Biochemist: We start from an antibody Fv against the meromycolate extension acyl carrier protein of Mycolicibacterium aurum, with residues numbered sequentially along each chain.

Target: MAASQQEIIAGLAEIIEEVTGIEPSEVTPEKSFVDDLDIDSLSMVEIAVQTEDKYGVKIPDEDLAGLRTVGDVVAYIQKLEEENPEAAAALREKFAE

Starting design: VH: QVQLVQSGAEVKKPGASVKVSCKASGYTFTSYAMHWVRQAPGQGLEWIGYINKVVDYAYYNQKFKNRVTMTRDTSTSTAYMELSRLRSEDTAVYYCAREQPIGEIWIIALDIWGQGTTLTVSS VL: DIQMTQSPSSLSASVGDRVTITCKASQSLSLNLNGGVNWYQQKPGKAPKLLIYAVSNLQSGVPSRFSGSGSGTDFTLTISPVQAEDFATYYCQQSLSLTLTFGAGTKLELK

This is the structural model for those sequences.
Amino acid sequence: MAASQQEIIAGLAEIIEEVTGIEPSEVTPEKSFVDDLDIDSLSMVEIAVQTEDKYGVKIPDEDLAGLRTVGDVVAYIQKLEEENPEAAAALREKFAE
Amino acid sequence: QVQLVQSGAEVKKPGASVKVSCKASGYTFTSYAMHWVRQAPGQGLEWIGYINKVVDYAYYNQKFKNRVTMTRDTSTSTAYMELSRLRSEDTAVYYCAREQPIGEIWIIALDIWGQGTTLTVSS
Amino acid sequence: DIQMTQSPSSLSASVGDRVTITCKASQSLSLNLNGGVNWYQQKPGKAPKLLIYAVSNLQSGVPSRFSGSGSGTDFTLTISPVQAEDFATYYCQQSLSLTLTFGAGTKLELK
């Protein structure tokens, strides 16, 4: 069963808060990491590392460079679930924590 | 040969919509983001938005966000931009442009451009 | 939005001259450690052509007489020596913001 958009956002918002101190309520799909959340490139790399470590996934550098909005990340995670249903179940459980 | 070929010129009345196509060839379409940029007669370049290379998620210049939709069809390697509620000030050449894969977060350069699609909006 | 103020709006030069075009951002572009500006050339009736990306990197196939420099808010494109095929309009572009913005252009004309 695929994780909902809200579950994915909640999980990302926790990591973003840990790295940057940004309030989870600011993390919505239309937000740009740079323009709207003022997250610099070093913080974005750290967010990616923490996501990989916490959930046991790999985000290829070529994909990371293209993830510029919260909505991009939501769609990316949903794509991972679609392409790999067993990994999707694991992701679902991690985002639901 | 890497190439972006756009649909032909359009003449529209105010209030209408236009959908411009951009067909890519010579490269792996899904490995590159696609941007749209316009140029009014005698004016500079204005960015409209882009569609993500990995997923079909788009991000628009706020100026256009309620009037523009960007989509793509990966089976035909074609990107589309639709602009609605046209006004005379939408008269411009509309370009699709491919994002160069630089490998740095948020360095966005546009390395291959389509030939442009002229849109004329007049009564 | 980040505004890009490009100067001059036009200039005249002879073949063989050294030309410098400047571009000033309304805020520092140093937030992205490798950020800055890209430069494009546009000839009448044609699409823009990427010349320089990420401040100073020459795009493949672009002659070495083109060079870029700058940091923070201030960036330059230099053409030395100017050749006959270089008479065109030049645009700078920032990409720190996902909402890309371009300078108003600099028209390089034959003196």

How does the antibody sit?

Structural biologist: All the structures and binding changes here are computed predictions, not observations. Heavy-chain CDR-H2 lies along the target helix bearing G71, D72, A75, Y76 and K79. Target R68, in the preceding loop, forms a salt bridge with heavy-chain E99 and is flanked by heavy-chain I108 and light-chain L98. Heavy-chain W106 covers a patch around target S41 and M44, while the light chain reaches target V34, D35, D40 and L42.

Biochemist: What's the verdict on heavy-chain I108Y in the first round?

Structural biologist: Unfavourable, with much weaker predicted binding. The isoleucine rests against target R68, and with tyrosine the antibody has no reliable placement. The larger ring may crowd the arginine. The starting design remains the running best.

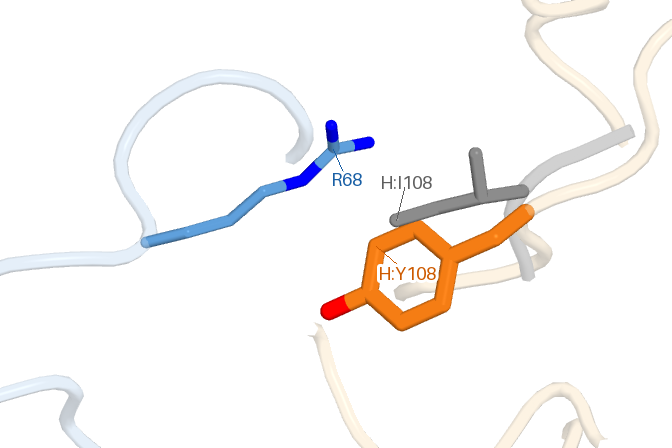
Heavy-chain I108Y beside target R68, with the old side chain gray, the new one orange and the target blue. Each close-up shows one of several predicted models, with close polar atoms joined by dashes; the text counts only contacts that most of the models share.

Biochemist: Would you expect heavy-chain Y59G/light-chain S97R to loosen the antibody's hold?

Structural biologist: Yes, the predicted hold loosens greatly, and no dependable complex emerges. Heavy-chain Y59 lies against target S32 and T69, and light-chain S97 hydrogen-bonds to target D35. Glycine removes the ring and arginine replaces a small hydrogen-bonding group with a long one, so either could be responsible.

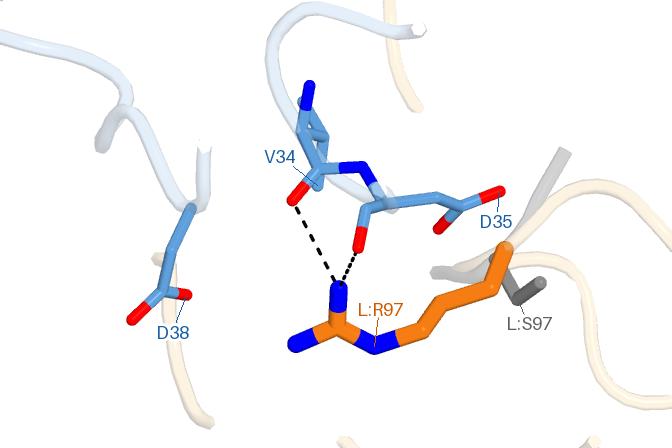
Light-chain S97R with target V34, D35 and D38.

Biochemist: Is the heavy-chain I108V variant a poorer binder than the running best?

Structural biologist: Yes, it is predicted to be far poorer, with an uncertain binding mode. Valine is only one carbon smaller than isoleucine. Since tyrosine also fares badly, I infer that the space beside target R68 calls for a closely matched shape.

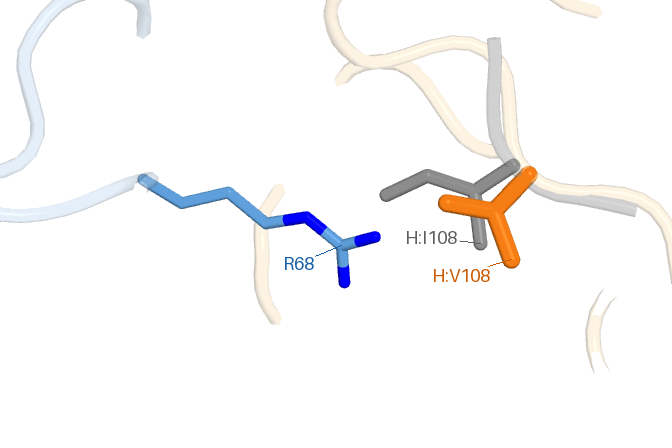
Heavy-chain I108V next to target R68.

Biochemist: How would binding shift with heavy-chain V54L?

Structural biologist: It is predicted to strengthen, and this becomes the running best. Valine touches target Y76 and K79. Leucine keeps the Y76 contact and the backbone hydrogen bond to K79, and extends to target D63 and L67. That longer nonpolar reach may outweigh heavy-chain W106 losing touch with target V34 and D40.

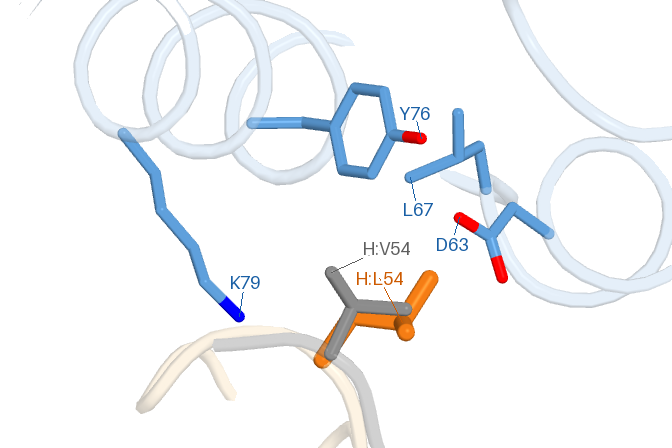
Heavy-chain V54L among target D63, L67, Y76 and K79.

Biochemist: Does heavy-chain Y59N favour binding or disfavour it?

Structural biologist: Disfavours it, in the prediction. In the running best, the tyrosine touches target S32 and T69 and hydrogen-bonds to D36. Asparagine bonds to target T69 and D72 instead. Amid other shifts, heavy-chain W106 leaves target M44 and light-chain L98 leaves target R68. The new hydrogen bonds apparently cannot replace the ring's coverage.

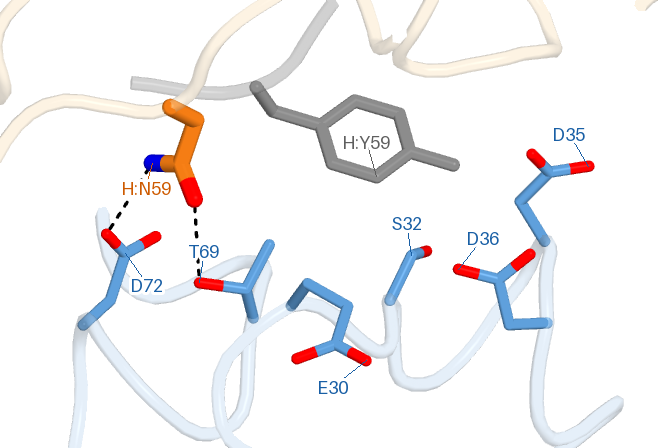
Heavy-chain Y59N with target S32, D36, T69 and D72.

Biochemist: If light-chain L100V were made, would binding suffer?

Structural biologist: Yes, modelled binding suffers. Neither residue makes lasting contact with the target, and heavy-chain Y50 and W106 even gain contacts, so the interface does not explain the loss.

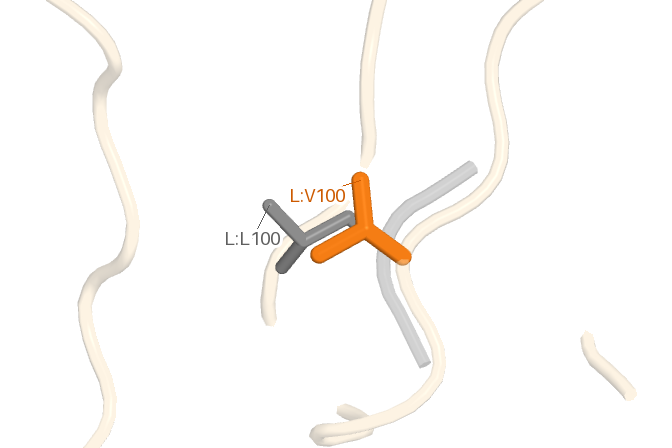
Light-chain L100V, with no target residue near enough to draw.

Biochemist: What's the verdict on heavy-chain N52Y?

Structural biologist: Strongly unfavourable for predicted binding. The asparagine hydrogen-bonds to target D72 and the backbone of G66, whereas the variant cannot be placed with confidence. A compact amide can link neighbouring polar groups, and tyrosine is probably too long to do so here.

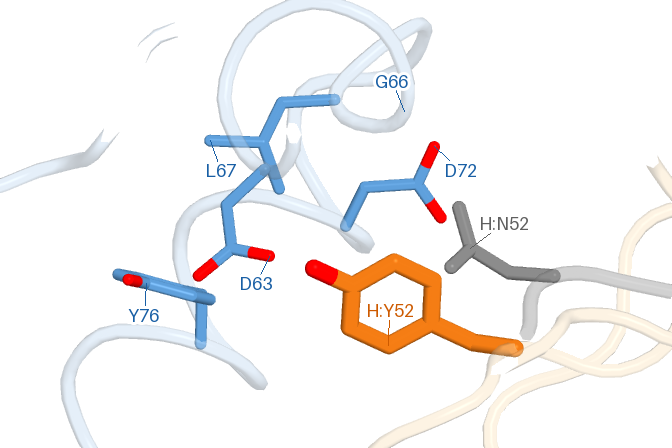
Heavy-chain N52Y near target G66, L67 and D72.

Biochemist: Would you expect heavy-chain L54I/light-chain L98M to loosen the hold?

Structural biologist: Yes, the computed hold is far looser, with no trustworthy structure to inspect. Heavy-chain L54 reaches target D63, L67 and Y76, while light-chain L98 leans on target R68 and bonds to D35 through its backbone. Isoleucine branches earlier and methionine is more flexible, so either could spoil a fit despite staying hydrophobic.

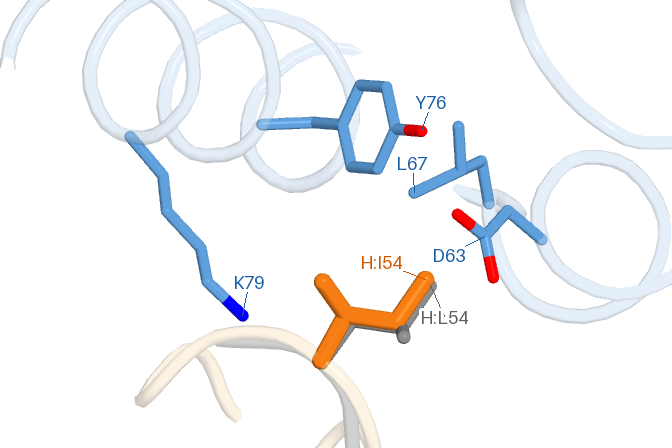
Heavy-chain L54I among target D63, L67, Y76 and K79.

Biochemist: Is the heavy-chain E99W variant a poorer binder than the running best?

Structural biologist: Yes, far poorer by prediction, and its position on the target is unresolved. Tryptophan cannot reproduce the glutamate's salt bridge with target R68. Both the lost charge and the added bulk may matter.

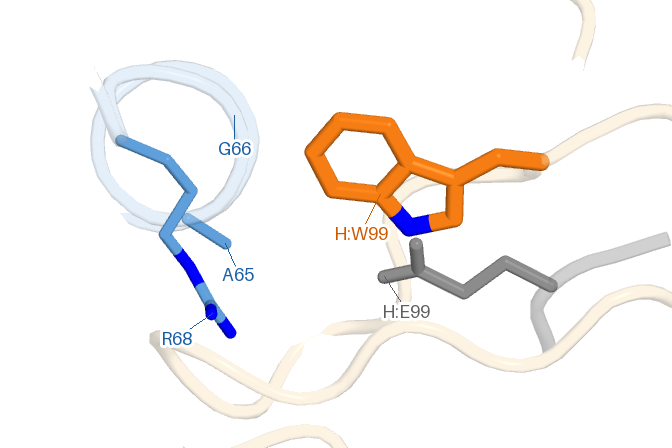
Heavy-chain E99W with target A65, G66 and R68.

Biochemist: How would binding shift with heavy-chain Y50I/light-chain T99Y?

Structural biologist: It is expected to weaken sharply, leaving no convincing arrangement. Heavy-chain Y50 only grazes target G66, R68 and D72 in the running best, but light-chain T99 hydrogen-bonds to target D35 through both backbone and side chain. Losing the threonine is a plausible cause, though this round cannot separate the mutations.

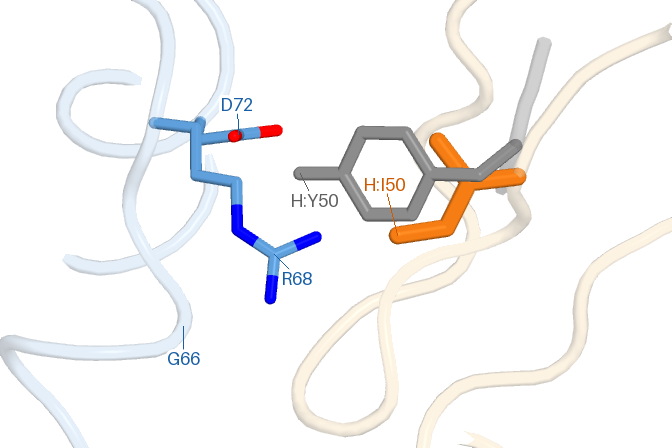
Heavy-chain Y50I near target G66, R68 and D72.

Biochemist: Does light-chain L31D favour binding or disfavour it?

Structural biologist: Favours it, as modelled, so it joins heavy-chain V54L in the running best. By now the leucine has no stable target contact. Aspartate hydrogen-bonds to target S41, and heavy-chain W106 gains contact with target V45. These gains seem to outweigh placing a negative charge near target D40.

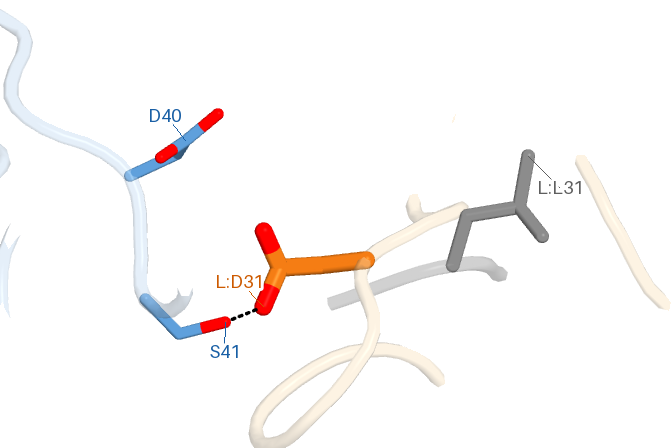
Light-chain L31D beside target D40 and S41.

Biochemist: If light-chain L98F were made, would binding suffer?

Structural biologist: Yes, predicted binding suffers. Phenylalanine keeps the leucine's contacts with target R68 and D35 and adds V34. Among other changes, heavy-chain Y59 switches its hydrogen bond from target D36 to D35. The ring may disturb its neighbours, but the contacts, mostly gains, give no clear explanation.

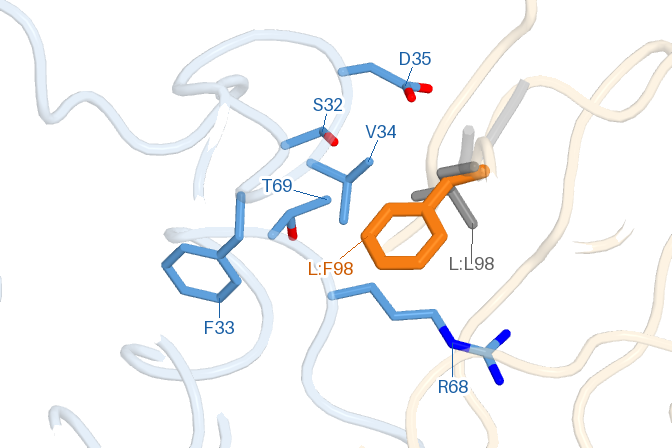
Light-chain L98F with target V34, D35 and R68.

Biochemist: What's the verdict on light-chain D31N?

Structural biologist: Unfavourable, with weaker computed binding. Asparagine removes the like charge near target D40 but loses the hydrogen bond to S41. Heavy-chain W106 also parts from target S41 and V45, and light-chain N32 from target L42. A carboxylate is a stronger hydrogen-bond acceptor than an amide, which may explain why aspartate does better. It stays.

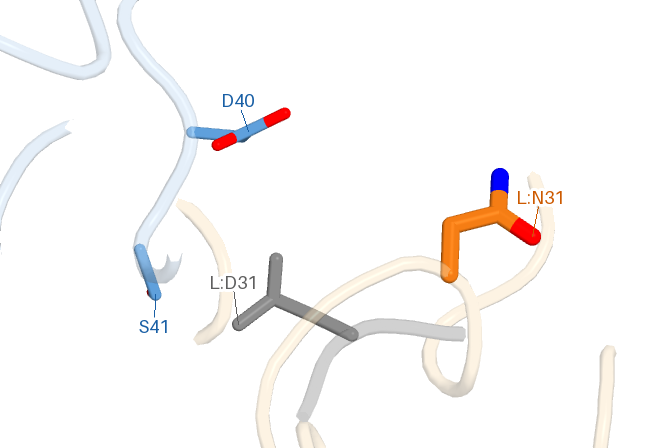
Light-chain D31N beside target D40 and S41.

Biochemist: Would you expect heavy-chain S31D/Y57L to loosen the hold?

Structural biologist: No, the predicted hold tightens, and both mutations carry forward. Heavy-chain position 31 has no persistent target contact either way. At 57, leucine stays against target G71 but gives up tyrosine's hydrogen bond to the P29 backbone. Heavy-chain V55 now meets target D72, and light-chain D31 nestles against target S41, bonding to its backbone too. The antibody may seat better, though neither mutation can be credited alone.

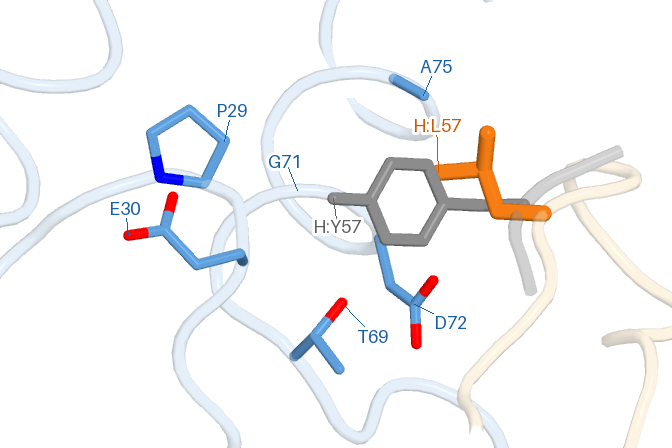
Heavy-chain Y57L with target P29, G71 and D72.

Biochemist: Is the light-chain V55A/T99P variant a poorer binder than the running best?

Structural biologist: Yes, a far poorer one in the model. Light-chain position 55 holds no regular target contact before or after. Proline at 99 has neither a backbone NH nor a hydroxyl, and the threonine's hydrogen bonds to target D35 vanish. Heavy-chain Y59 also loses its bond to target D36. That points to the proline, although an indirect effect of V55A remains possible.

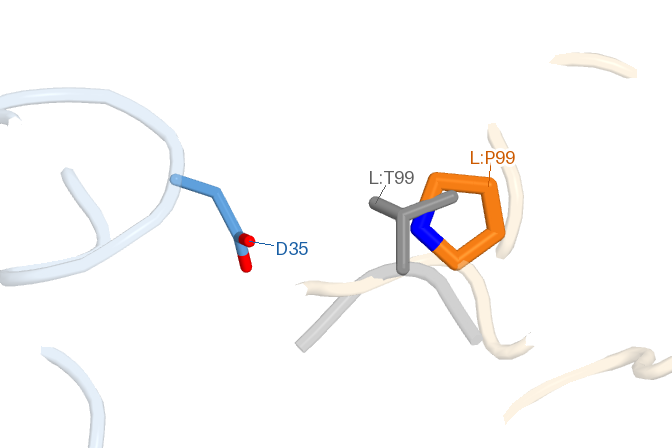
Light-chain T99P next to target D35.

Biochemist: How would binding shift with heavy-chain G103D/light-chain S97T?

Structural biologist: It is expected to strengthen, and the pair enters the running best. The glycine just brushes target D61 and A65, while aspartate finds no steady partner. Threonine trades serine's hydrogen bond to target D35 for a faint touch on V34 and D35. Heavy-chain Y50 settles against target R68, which might help, but the contacts do not really explain the gain or assign it to either mutation.

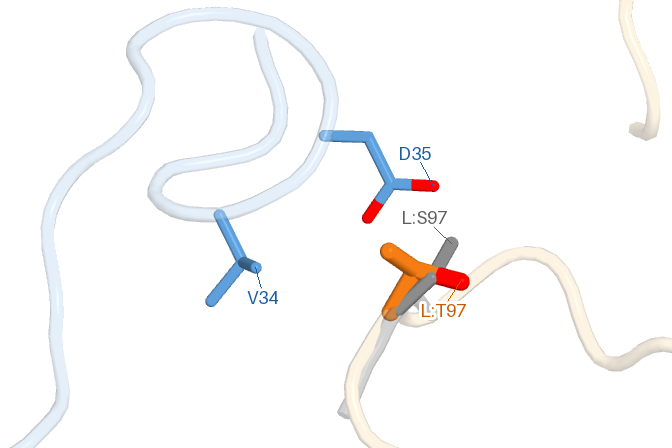
Light-chain S97T beside target V34 and D35.

Biochemist: On this background, does heavy-chain Y59N favour binding or disfavour it?

Structural biologist: The prediction again disfavours it. Tyrosine now spans target S32, D35 and T69 and bonds to D36, whereas asparagine merely skims T69 and D72. Heavy-chain Y50 also comes away from target R68. Asparagine seems too small to cover this patch.

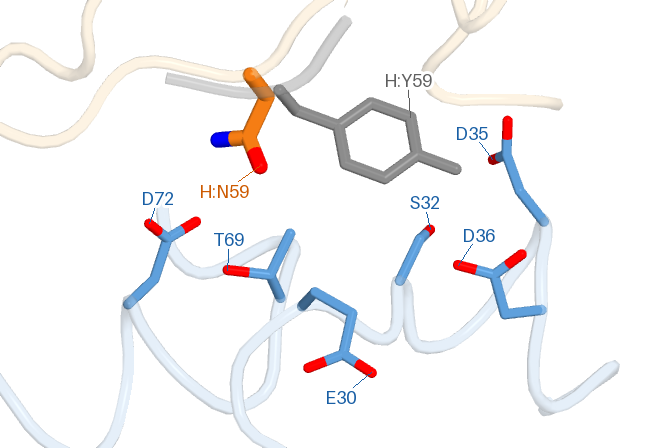
Heavy-chain Y59N with target S32, D35, D36, T69 and D72.

Biochemist: If heavy-chain Y59D/light-chain D31E were made, would binding suffer?

Structural biologist: Yes, computed binding suffers greatly. Heavy-chain D59 loses the tyrosine's contacts and puts a negative charge near target D72. Light-chain E31 keeps its charge but loses the hydrogen bonds to target S41, perhaps through its extra length, and light-chain N32 slips off target L42. Both mutations could contribute.

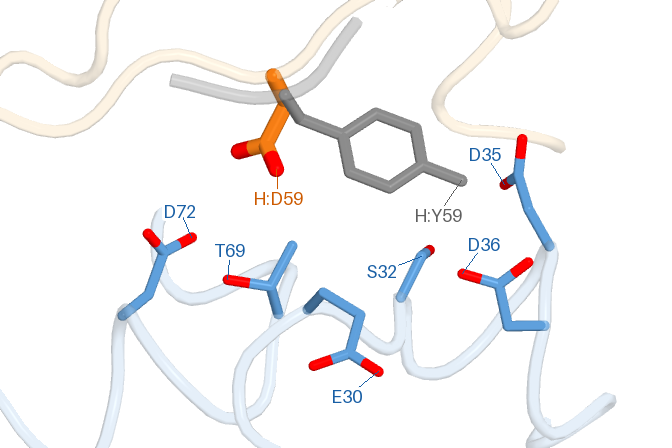
Heavy-chain Y59D with target S32, D35, D36, T69 and D72.

Biochemist: Which design comes out best overall?

Structural biologist: The one carrying heavy-chain S31D/V54L/Y57L/G103D and light-chain L31D/S97T. It is predicted to bind far better than the start, with a confidently modelled interface.

Final design: VH: QVQLVQSGAEVKKPGASVKVSCKASGYTFTDYAMHWVRQAPGQGLEWIGYINKLVDLAYYNQKFKNRVTMTRDTSTSTAYMELSRLRSEDTAVYYCAREQPIDEIWIIALDIWGQGTTLTVSS VL: DIQMTQSPSSLSASVGDRVTITCKASQSLSDNLNGGVNWYQQKPGKAPKLLIYAVSNLQSGVPSRFSGSGSGTDFTLTISPVQAEDFATYYCQQSLTLTLTFGAGTKLELK

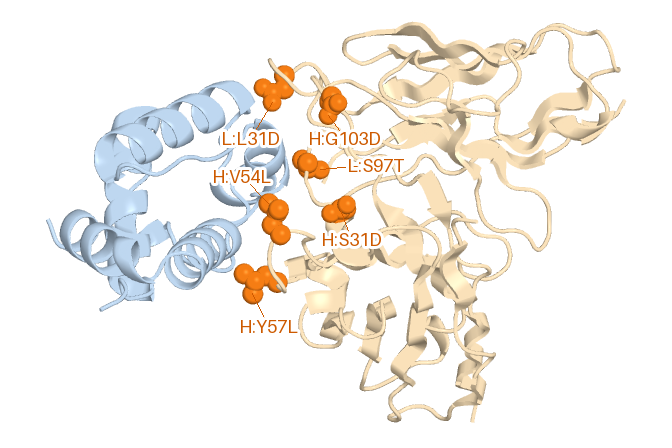
The whole final complex, with the target pale blue, the antibody pale orange and side chains that differ from the start as orange spheres.

Biochemist: So what does this target want from a binder?

Structural biologist: The predictions favour enclosing target R68 with a negative charge at heavy-chain 99 and closely fitting aliphatic side chains, isoleucine at heavy-chain 108 and leucine at light-chain 98. In heavy-chain CDR-H2, they favour a compact amide at 52 for target G66 and D72, leucine at 54 reaching target L67, and tyrosine at 59 spanning target S32, D35, D36 and T69. Heavy-chain W106 supplies a broad surface against target M44, V45 and L64, though no round tests a replacement.

On the light chain, they favour precise hydrogen bonding: aspartate at 31 for target S41, and the backbone at 98 and 99, plus threonine's hydroxyl, for target D35.

They argue against resizing the side chains around target R68, shrinking heavy-chain Y59 and, on paired evidence only, replacing light-chain T99. Charge needs judging site by site: although the target is acidic, an added aspartate can improve predicted binding where it finds a hydrogen-bond partner.